# Antibody Fv variants against an Acer pentatricopeptide repeat-containing protein

Target, a pentatricopeptide repeat-containing protein from Acer (possibly one domain of it): MYAESGEAESARKVFSDLKRKDTMAWTSMIIGLAMHGHGEEALSTFKRMQEDATVSPDQITYIGVLCACSHVGLVEKGQRHFTEMINVYGIEPTIEHYGCMVDLLSRAGYFEEAERLFRKQQQL

Starting Fv, numbered sequentially along each chain: VH: EVKLDETGGGLVQPGRPMKLSCVASGFDIDNRLMNWVRQSPEKGLEWVAQIFSAFVSTETYYSDSVKGRFTISRDDSKSSVYLQMNNLRAEDMGIYYCTSNDYAIIYWGQGTLVTVSA VL: DVVMTQTPLSLPVSLGDQASISCRSSQSHLQGTPNNQLHWYLQKPGQSPKLLIYKVSNRFSGVPDRFSGSGSGTDFTLKISRVEAEDLGVYFCSQITIDGITFGGGTKLEIK

Backbone model:
């Protein structure tokens, strides 16, 4: 168990103060939130990114999104985002994307499904 | 080569059922969004139903015009997608395409004609 | 409900003419999907639709450079710089989300 530090609040303020948020700015915030135990906020931030007509998610964005799903344990949302990445944005999954999904499925107790996906990952 | 091969169309009376099949070859439909899209002279291209078989669950979606009457399903071991159409109406008439998405609809089948006639 | 409106419904041209087809979405967003996910399809007589332009302005593999797409927000345009006989058919715009697909009503490009 880890308590949030004031450094996360500073990161949110820096991000809020950016006059123009490009894909890298959005992606950095999403990953930072996901990695520091703020998975729901990471997903909410991603939703806001999707609504910005001037940017599009990329491979790295989706690593953050899937990581957030894995840490929160959102199996269905994780699957939906994985499919969205491929079919809506045309982003091919990498070893890291599969790894996030394997972790998500394993944590949720879907061991047979996780093993099948791990074998697909090894074919990369 | 990638192919989507629709079968099962034909003539049907209003109120009767019909089942369409789509067999995919040349690519893996696992984790792909698969759709049925229909085309009529009156309405042009119209999305009908969508299915994705994710890692632990299958999600289905339907246009309002077919909800409650049509059922989309898949059998990944046969690389196949199905559309069960119940209580067919005249407005359901048209060419039915099986489609597969990547960043857009990349693969379209040749279509199978459904004619609904009294 | 999102409606995609194409104009014109019919576009008669002479070979070699420039052609322009418009697509307008009734809303600027589709369920959190950015509006830069608009695609164009061409359906030639007797054939299935085929992808022409994806993500507003990107030509699909094998599509000639006389086709170009542009637009943002709710308004999108497909242009053909010099119409050839093989370009005749019906053009559809489309947006795709995880929850479904919306198509424009189609624009028939035909000889005067």

All structures and outcomes described here come from computation, and none from experiment.

## Heavy S to N at position 57

Heavy S57, in CDR-H2, forms a hydrogen bond with Q79 on a target helix. With asparagine in its place, the variant underperforms the starting design in silico by a wide margin.

The complex can no longer be modelled reliably, so no new contacts can be described. Asparagine is also polar, but its larger amide may not fit beside target Q79. The starting design remains the running best.

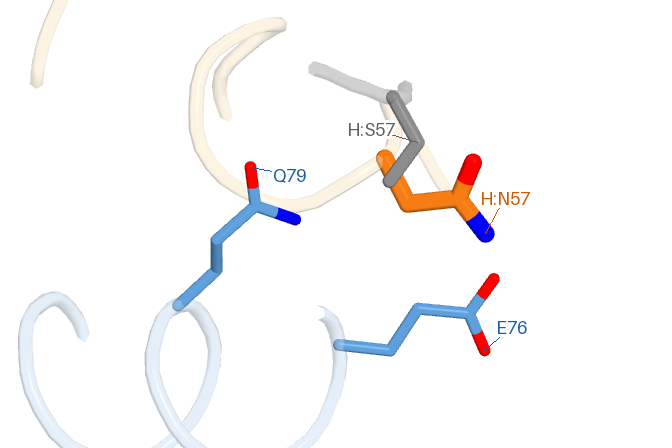
Heavy S to N at position 57, overlaid on the earlier pose near target E76 and Q79, with the old side chain gray, the new one orange and the target blue. Here and below, any dashes link polar atoms that lie close in one sampled model; some don't hold up in repeat predictions, and the text doesn't count them.

## Light N to R at position 35

Light N35, in CDR-L1, only grazes target A53. The arginine variant outperforms the running best in silico and replaces it.

R35 lies against target E51 and A53 and makes a main-chain hydrogen bond with target Q50. Backbone hydrogen bonds also appear from light G32 to target E51 and from heavy N31 and L33 to target N87, while heavy S57 loses its bond to target Q79. The long side chain probably helps seat the loop on this acidic stretch, although no salt bridge is seen.

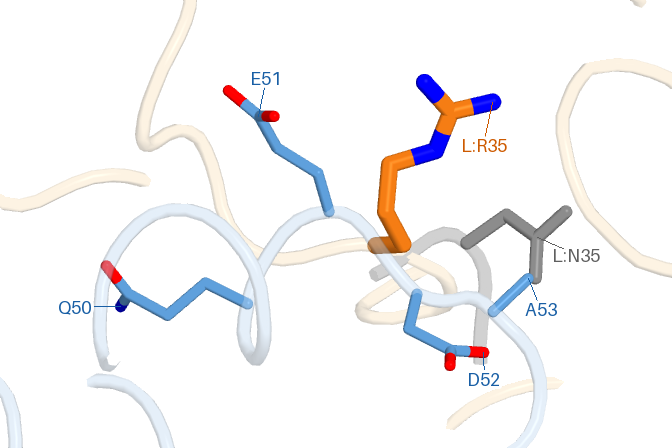
Light N to R at position 35, beside target Q50, E51, D52 and A53.

## Heavy F to P at position 55 and V to T at position 56

In CDR-H2, heavy F55 contacts target Q79, F82, M101, L105 and L117, and heavy V56 contacts target V75, Q79, Y110 and E113. Both make backbone hydrogen bonds to target Q79. Changed together to proline and threonine, they outperform the running best in silico, and both edits are carried forward.

P55 rests on target Q79 and L105 without the backbone bond. T56 keeps its own, adds a side-chain hydrogen bond to target Q79 and still meets target Y110. Heavy R32 gains a salt bridge with target E92. A stiffer loop or the added hydroxyl could be responsible, and this variant cannot separate them.

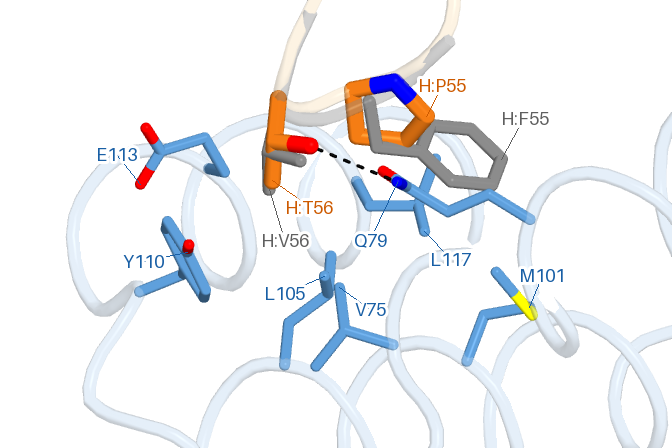
Heavy F to P at position 55 and V to T at position 56, among target V75, Q79, M101, L105, Y110, E113 and L117.

## Light D to E at position 99

Light D99, in CDR-L3, makes marginal contact with target R80. Lengthening it to glutamate gives a variant that outperforms in silico and becomes the running best.

E99 itself remains only loosely in touch with target R80. Heavy E59 now lies against that arginine and heavy P55 reaches target L117, while the salt bridge from heavy R32 to target E92 disappears. The benefit may be indirect, since the edited residue's contacts do not explain it.

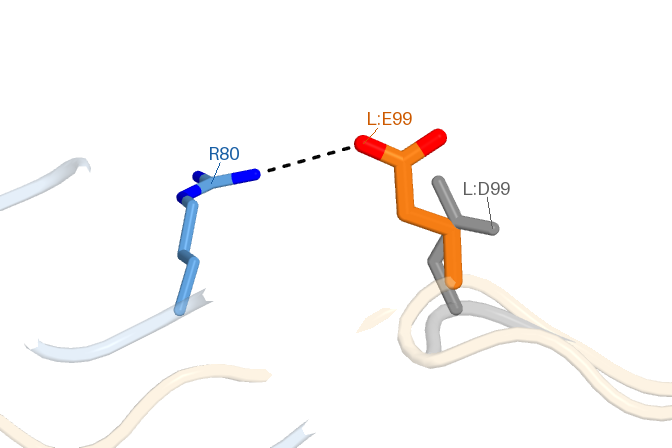
Light D to E at position 99, near target R80.

## Heavy Y to N at position 103

Heavy Y103, in CDR-H3, covers G90 in a target loop. Asparagine here underperforms in silico, and the tyrosine stays.

N103 merely brushes target I86 and G90. Glycine leaves the backbone exposed, and a broad ring probably covers it better than a short amide can.

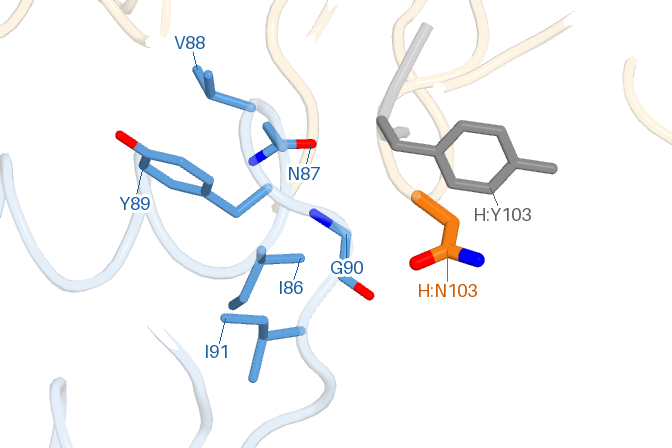
Heavy Y to N at position 103, alongside target residues I86 through I91.

## Heavy D to S at position 30 and light I to L at position 96

Heavy D30, in CDR-H1, forms a salt bridge with target K120, and light I96, in CDR-L3, sits at the fringe of target N87 and V88. The variant with serine and leucine at these positions underperforms in silico, so neither edit is kept.

S30 has no lasting contact with the target, L96 is as peripheral as the isoleucine, and heavy E59 no longer rests on target R80. The lost charge pair is a plausible cause, but the edits are not tested separately.

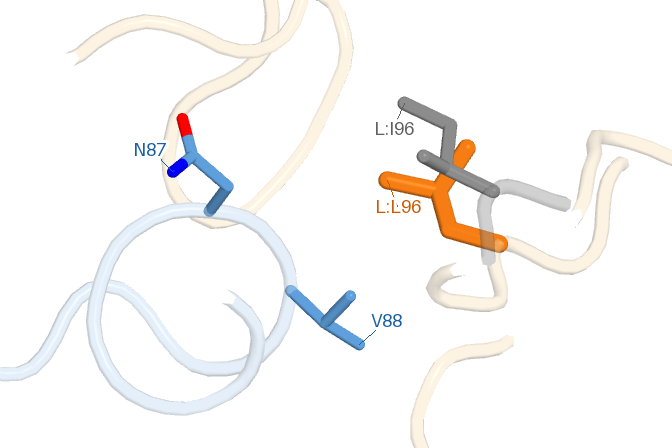
Light I to L at position 96, near target N87 and V88.

## Heavy I to T at position 106

Heavy I106, in CDR-H3, makes no consistent contact with the target. In silico, the threonine variant is level with the running best, which is retained.

T106 also stays clear of the target, which probably explains the tolerance. Heavy D102 gains a main-chain hydrogen bond with target N87, and heavy E59 loses its packing against target R80.

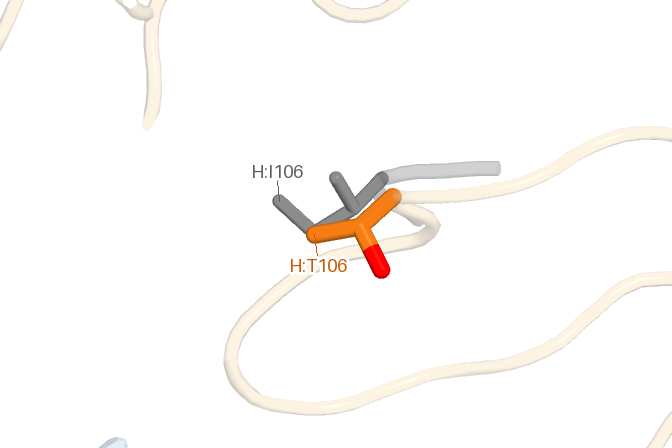
Heavy I to T at position 106, with no target residue close enough to be drawn.

## Heavy R to T at position 32

In the running best, heavy R32 of CDR-H1 lightly contacts target I86, N87 and E92. Replacing it with threonine makes the design underperform severely in silico, and the edit is discarded.

No dependable binding arrangement is predicted. Such light contacts hardly account for so large a loss. The arginine may shape the loop, or offset the negative charges of heavy D102 and target E92.

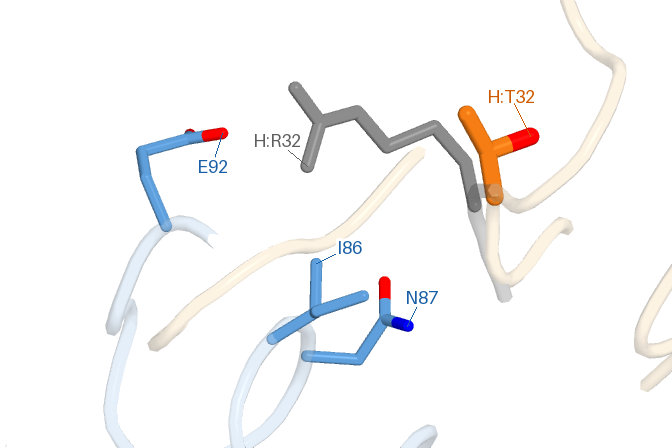
Heavy R to T at position 32, overlaid on the earlier pose near target I86, N87 and E92.

## Heavy D to I at position 102

Heavy D102, in CDR-H3, lies close to the similarly charged target E92. Isoleucine removes that pairing, yet the variant underperforms in silico and is set aside.

I102 finds no stable partner on the target. Light R35 gains a hydrogen bond to the backbone of target E51, and light N36 shifts its bond from target A53 to V55. Packing is lost between light K55 and target Y89 and between heavy E59 and target R80. These scattered changes suggest that the aspartate helps hold the binder's loops in position.

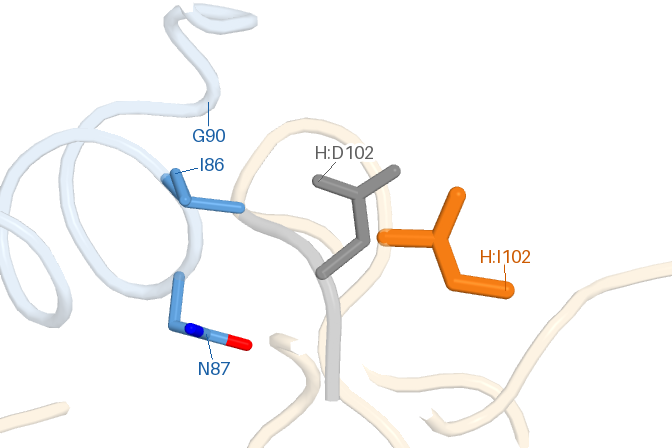
Heavy D to I at position 102, near target I86, N87 and G90.

## Heavy F to L at position 52

Heavy F52, in CDR-H2, presses against target T83. Leucine performs about equally in silico, leaving the running best unchanged.

L52 preserves the contact, and heavy R32 recovers its salt bridge with target E92. This site appears to accept a sizeable hydrophobic side chain with or without a ring.

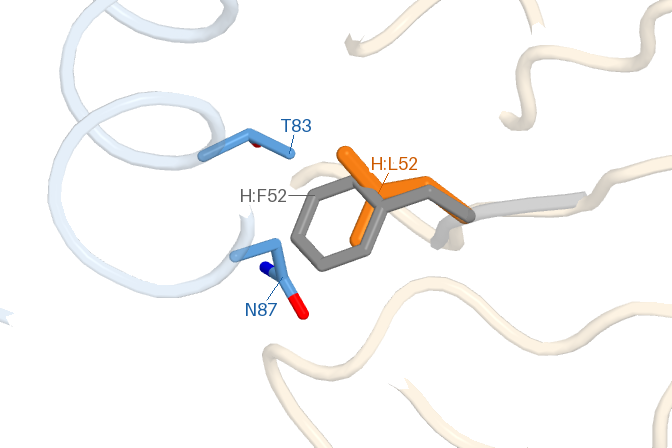
Heavy F to L at position 52, beside target T83 and N87.

## Heavy T to V at position 56

Heavy T56 bonds to target Q79 through both backbone and side chain, and contacts target Y110. Restoring valine neither outperforms nor underperforms in silico, and threonine is retained.

V56 keeps the backbone bond and lies against target Q79, F82 and L117. Heavy P55 moves from target Q79 and L105 toward R116, and heavy A54 leaves target Q79. Heavy N31 gains a hydrogen bond to target Y98, and heavy R32 pairs with target E92. The hydroxyl thus seems dispensable, which suggests that proline contributed more to the earlier paired gain.

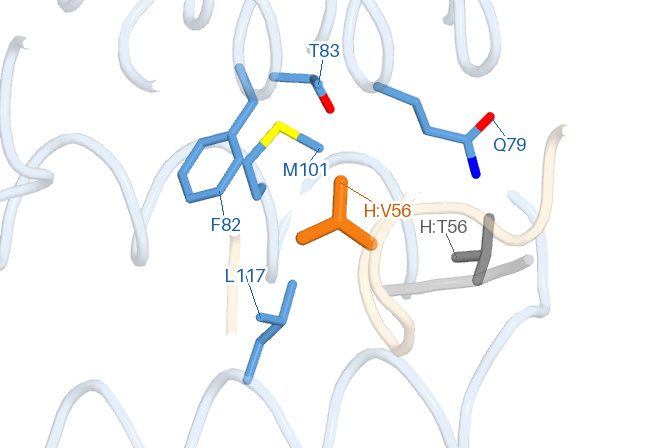
Heavy T to V at position 56, with the old binder overlaid on the new pose near target Q79, F82, T83, M101 and L117.

## Heavy D to Y at position 30

This edit changes heavy D30, the salt-bridge partner of target K120, on its own. The tyrosine variant strongly underperforms in silico, so aspartate remains.

Y30 lies along target K120 but cannot pair with its charge, and heavy E59 loses its packing against target R80. New contacts from heavy R32, heavy T56 and light R35 do not compensate. Together with the serine variant, this points to a preference for negative charge here, with bulk a possible further cost.

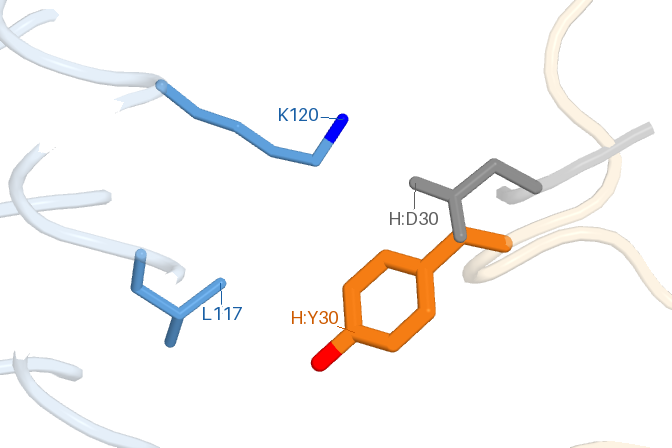
Heavy D to Y at position 30, beside target L117 and K120.

## Heavy P to L at position 55 and light P to N at position 34

Heavy P55 contacts target Q79, L105, E113 and L117, while light P34, in CDR-L1, rests on target V88 and Y89. With leucine and asparagine in their respective places, the variant underperforms heavily in silico. Both prolines are kept.

L55 keeps most of the packing and restores a backbone hydrogen bond to target Q79, whereas N34 has no persistent target contact. Light N36 gains a bond to target S56, but light R35 loses its main-chain bond to target Q50 and heavy E59 its packing against target R80. Disruption of CDR-L1 is plausible, though either loop may suffer from added flexibility.

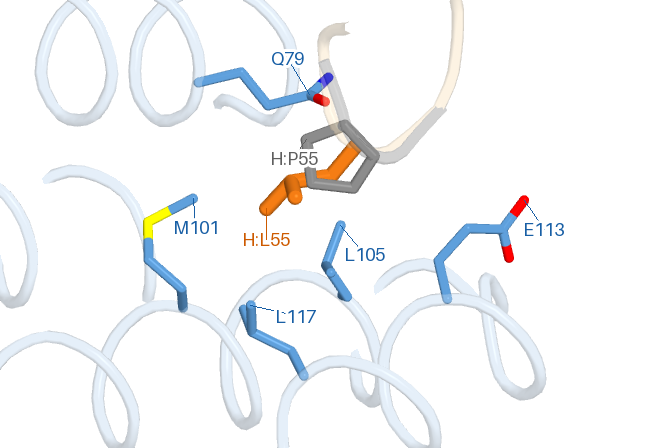
Heavy P to L at position 55, among target Q79, M101, L105, E113 and L117.

## Light I to W at position 98

Light I98, in CDR-L3, nestles against target R80, T83 and E84. Tryptophan underperforms by a large margin in silico and is not adopted.

W98 contacts target T83, E84 and V88 but not R80. Heavy R32 pairs with target E92, yet heavy L33 loses its packing against target T83, heavy E59 its packing against target R80, and light R35 its bond to target Q50. The bulky indole probably displaces both chains from their seats.

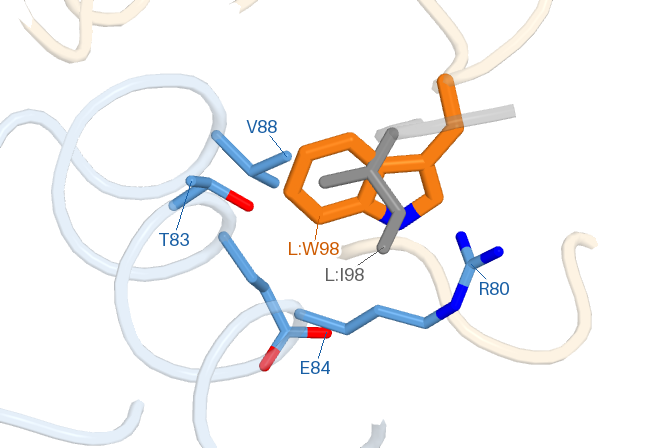
Light I to W at position 98, against target R80, T83, E84 and V88.

## Overall best design

The best design carries heavy F to P at position 55 and V to T at position 56, with light N to R at position 35 and D to E at position 99. It far outperforms the start in silico, and its interface is predicted with moderate confidence.

Final sequence: VH: EVKLDETGGGLVQPGRPMKLSCVASGFDIDNRLMNWVRQSPEKGLEWVAQIFSAPTSTETYYSDSVKGRFTISRDDSKSSVYLQMNNLRAEDMGIYYCTSNDYAIIYWGQGTLVTVSA VL: DVVMTQTPLSLPVSLGDQASISCRSSQSHLQGTPRNQLHWYLQKPGQSPKLLIYKVSNRFSGVPDRFSGSGSGTDFTLKISRVEAEDLGVYFCSQITIEGITFGGGTKLEIK

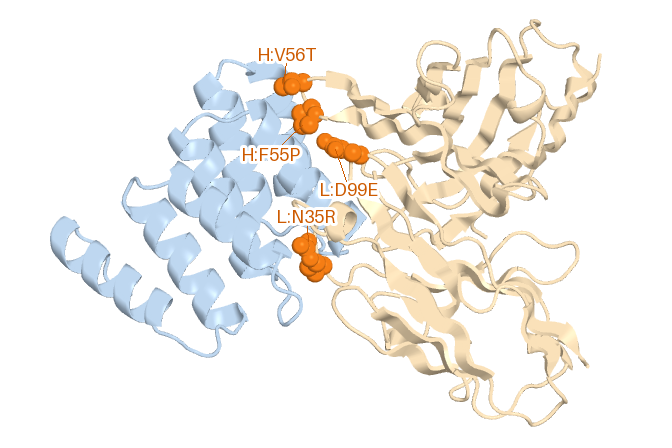
The whole final complex, with the target pale blue, the binder pale orange and the side chains that differ from the start as orange spheres.

## What the predictions favor against this target

The modelled interface centers on the target helix bearing Q79, R80, T83 and N87. The predictions favor proline at heavy 55 against target L105 and L117, followed by threonine or valine at heavy 56 with a backbone bond to target Q79. Target T83 suits hydrophobic partners: leucine at heavy 33, phenylalanine or leucine at heavy 52, and isoleucine at light 98.

Around this core, they favor aspartate at heavy 30 for target K120, and glutamate at light 99 near target R80, which forms a salt bridge with heavy E59. Tyrosine at heavy 103 covers target G90, and arginine at light 35 lies along target E51 and A53. Proline at light 34, against target V88 and Y89, is worth retaining, although it is only tested in a pair.

The predictions disfavor tryptophan at light 98, asparagine at heavy 57 or 103, and loss of the charge at heavy 30. They also favor keeping heavy R32 and D102, whose modest or seemingly unfavorable contacts understate the predicted cost of replacing them.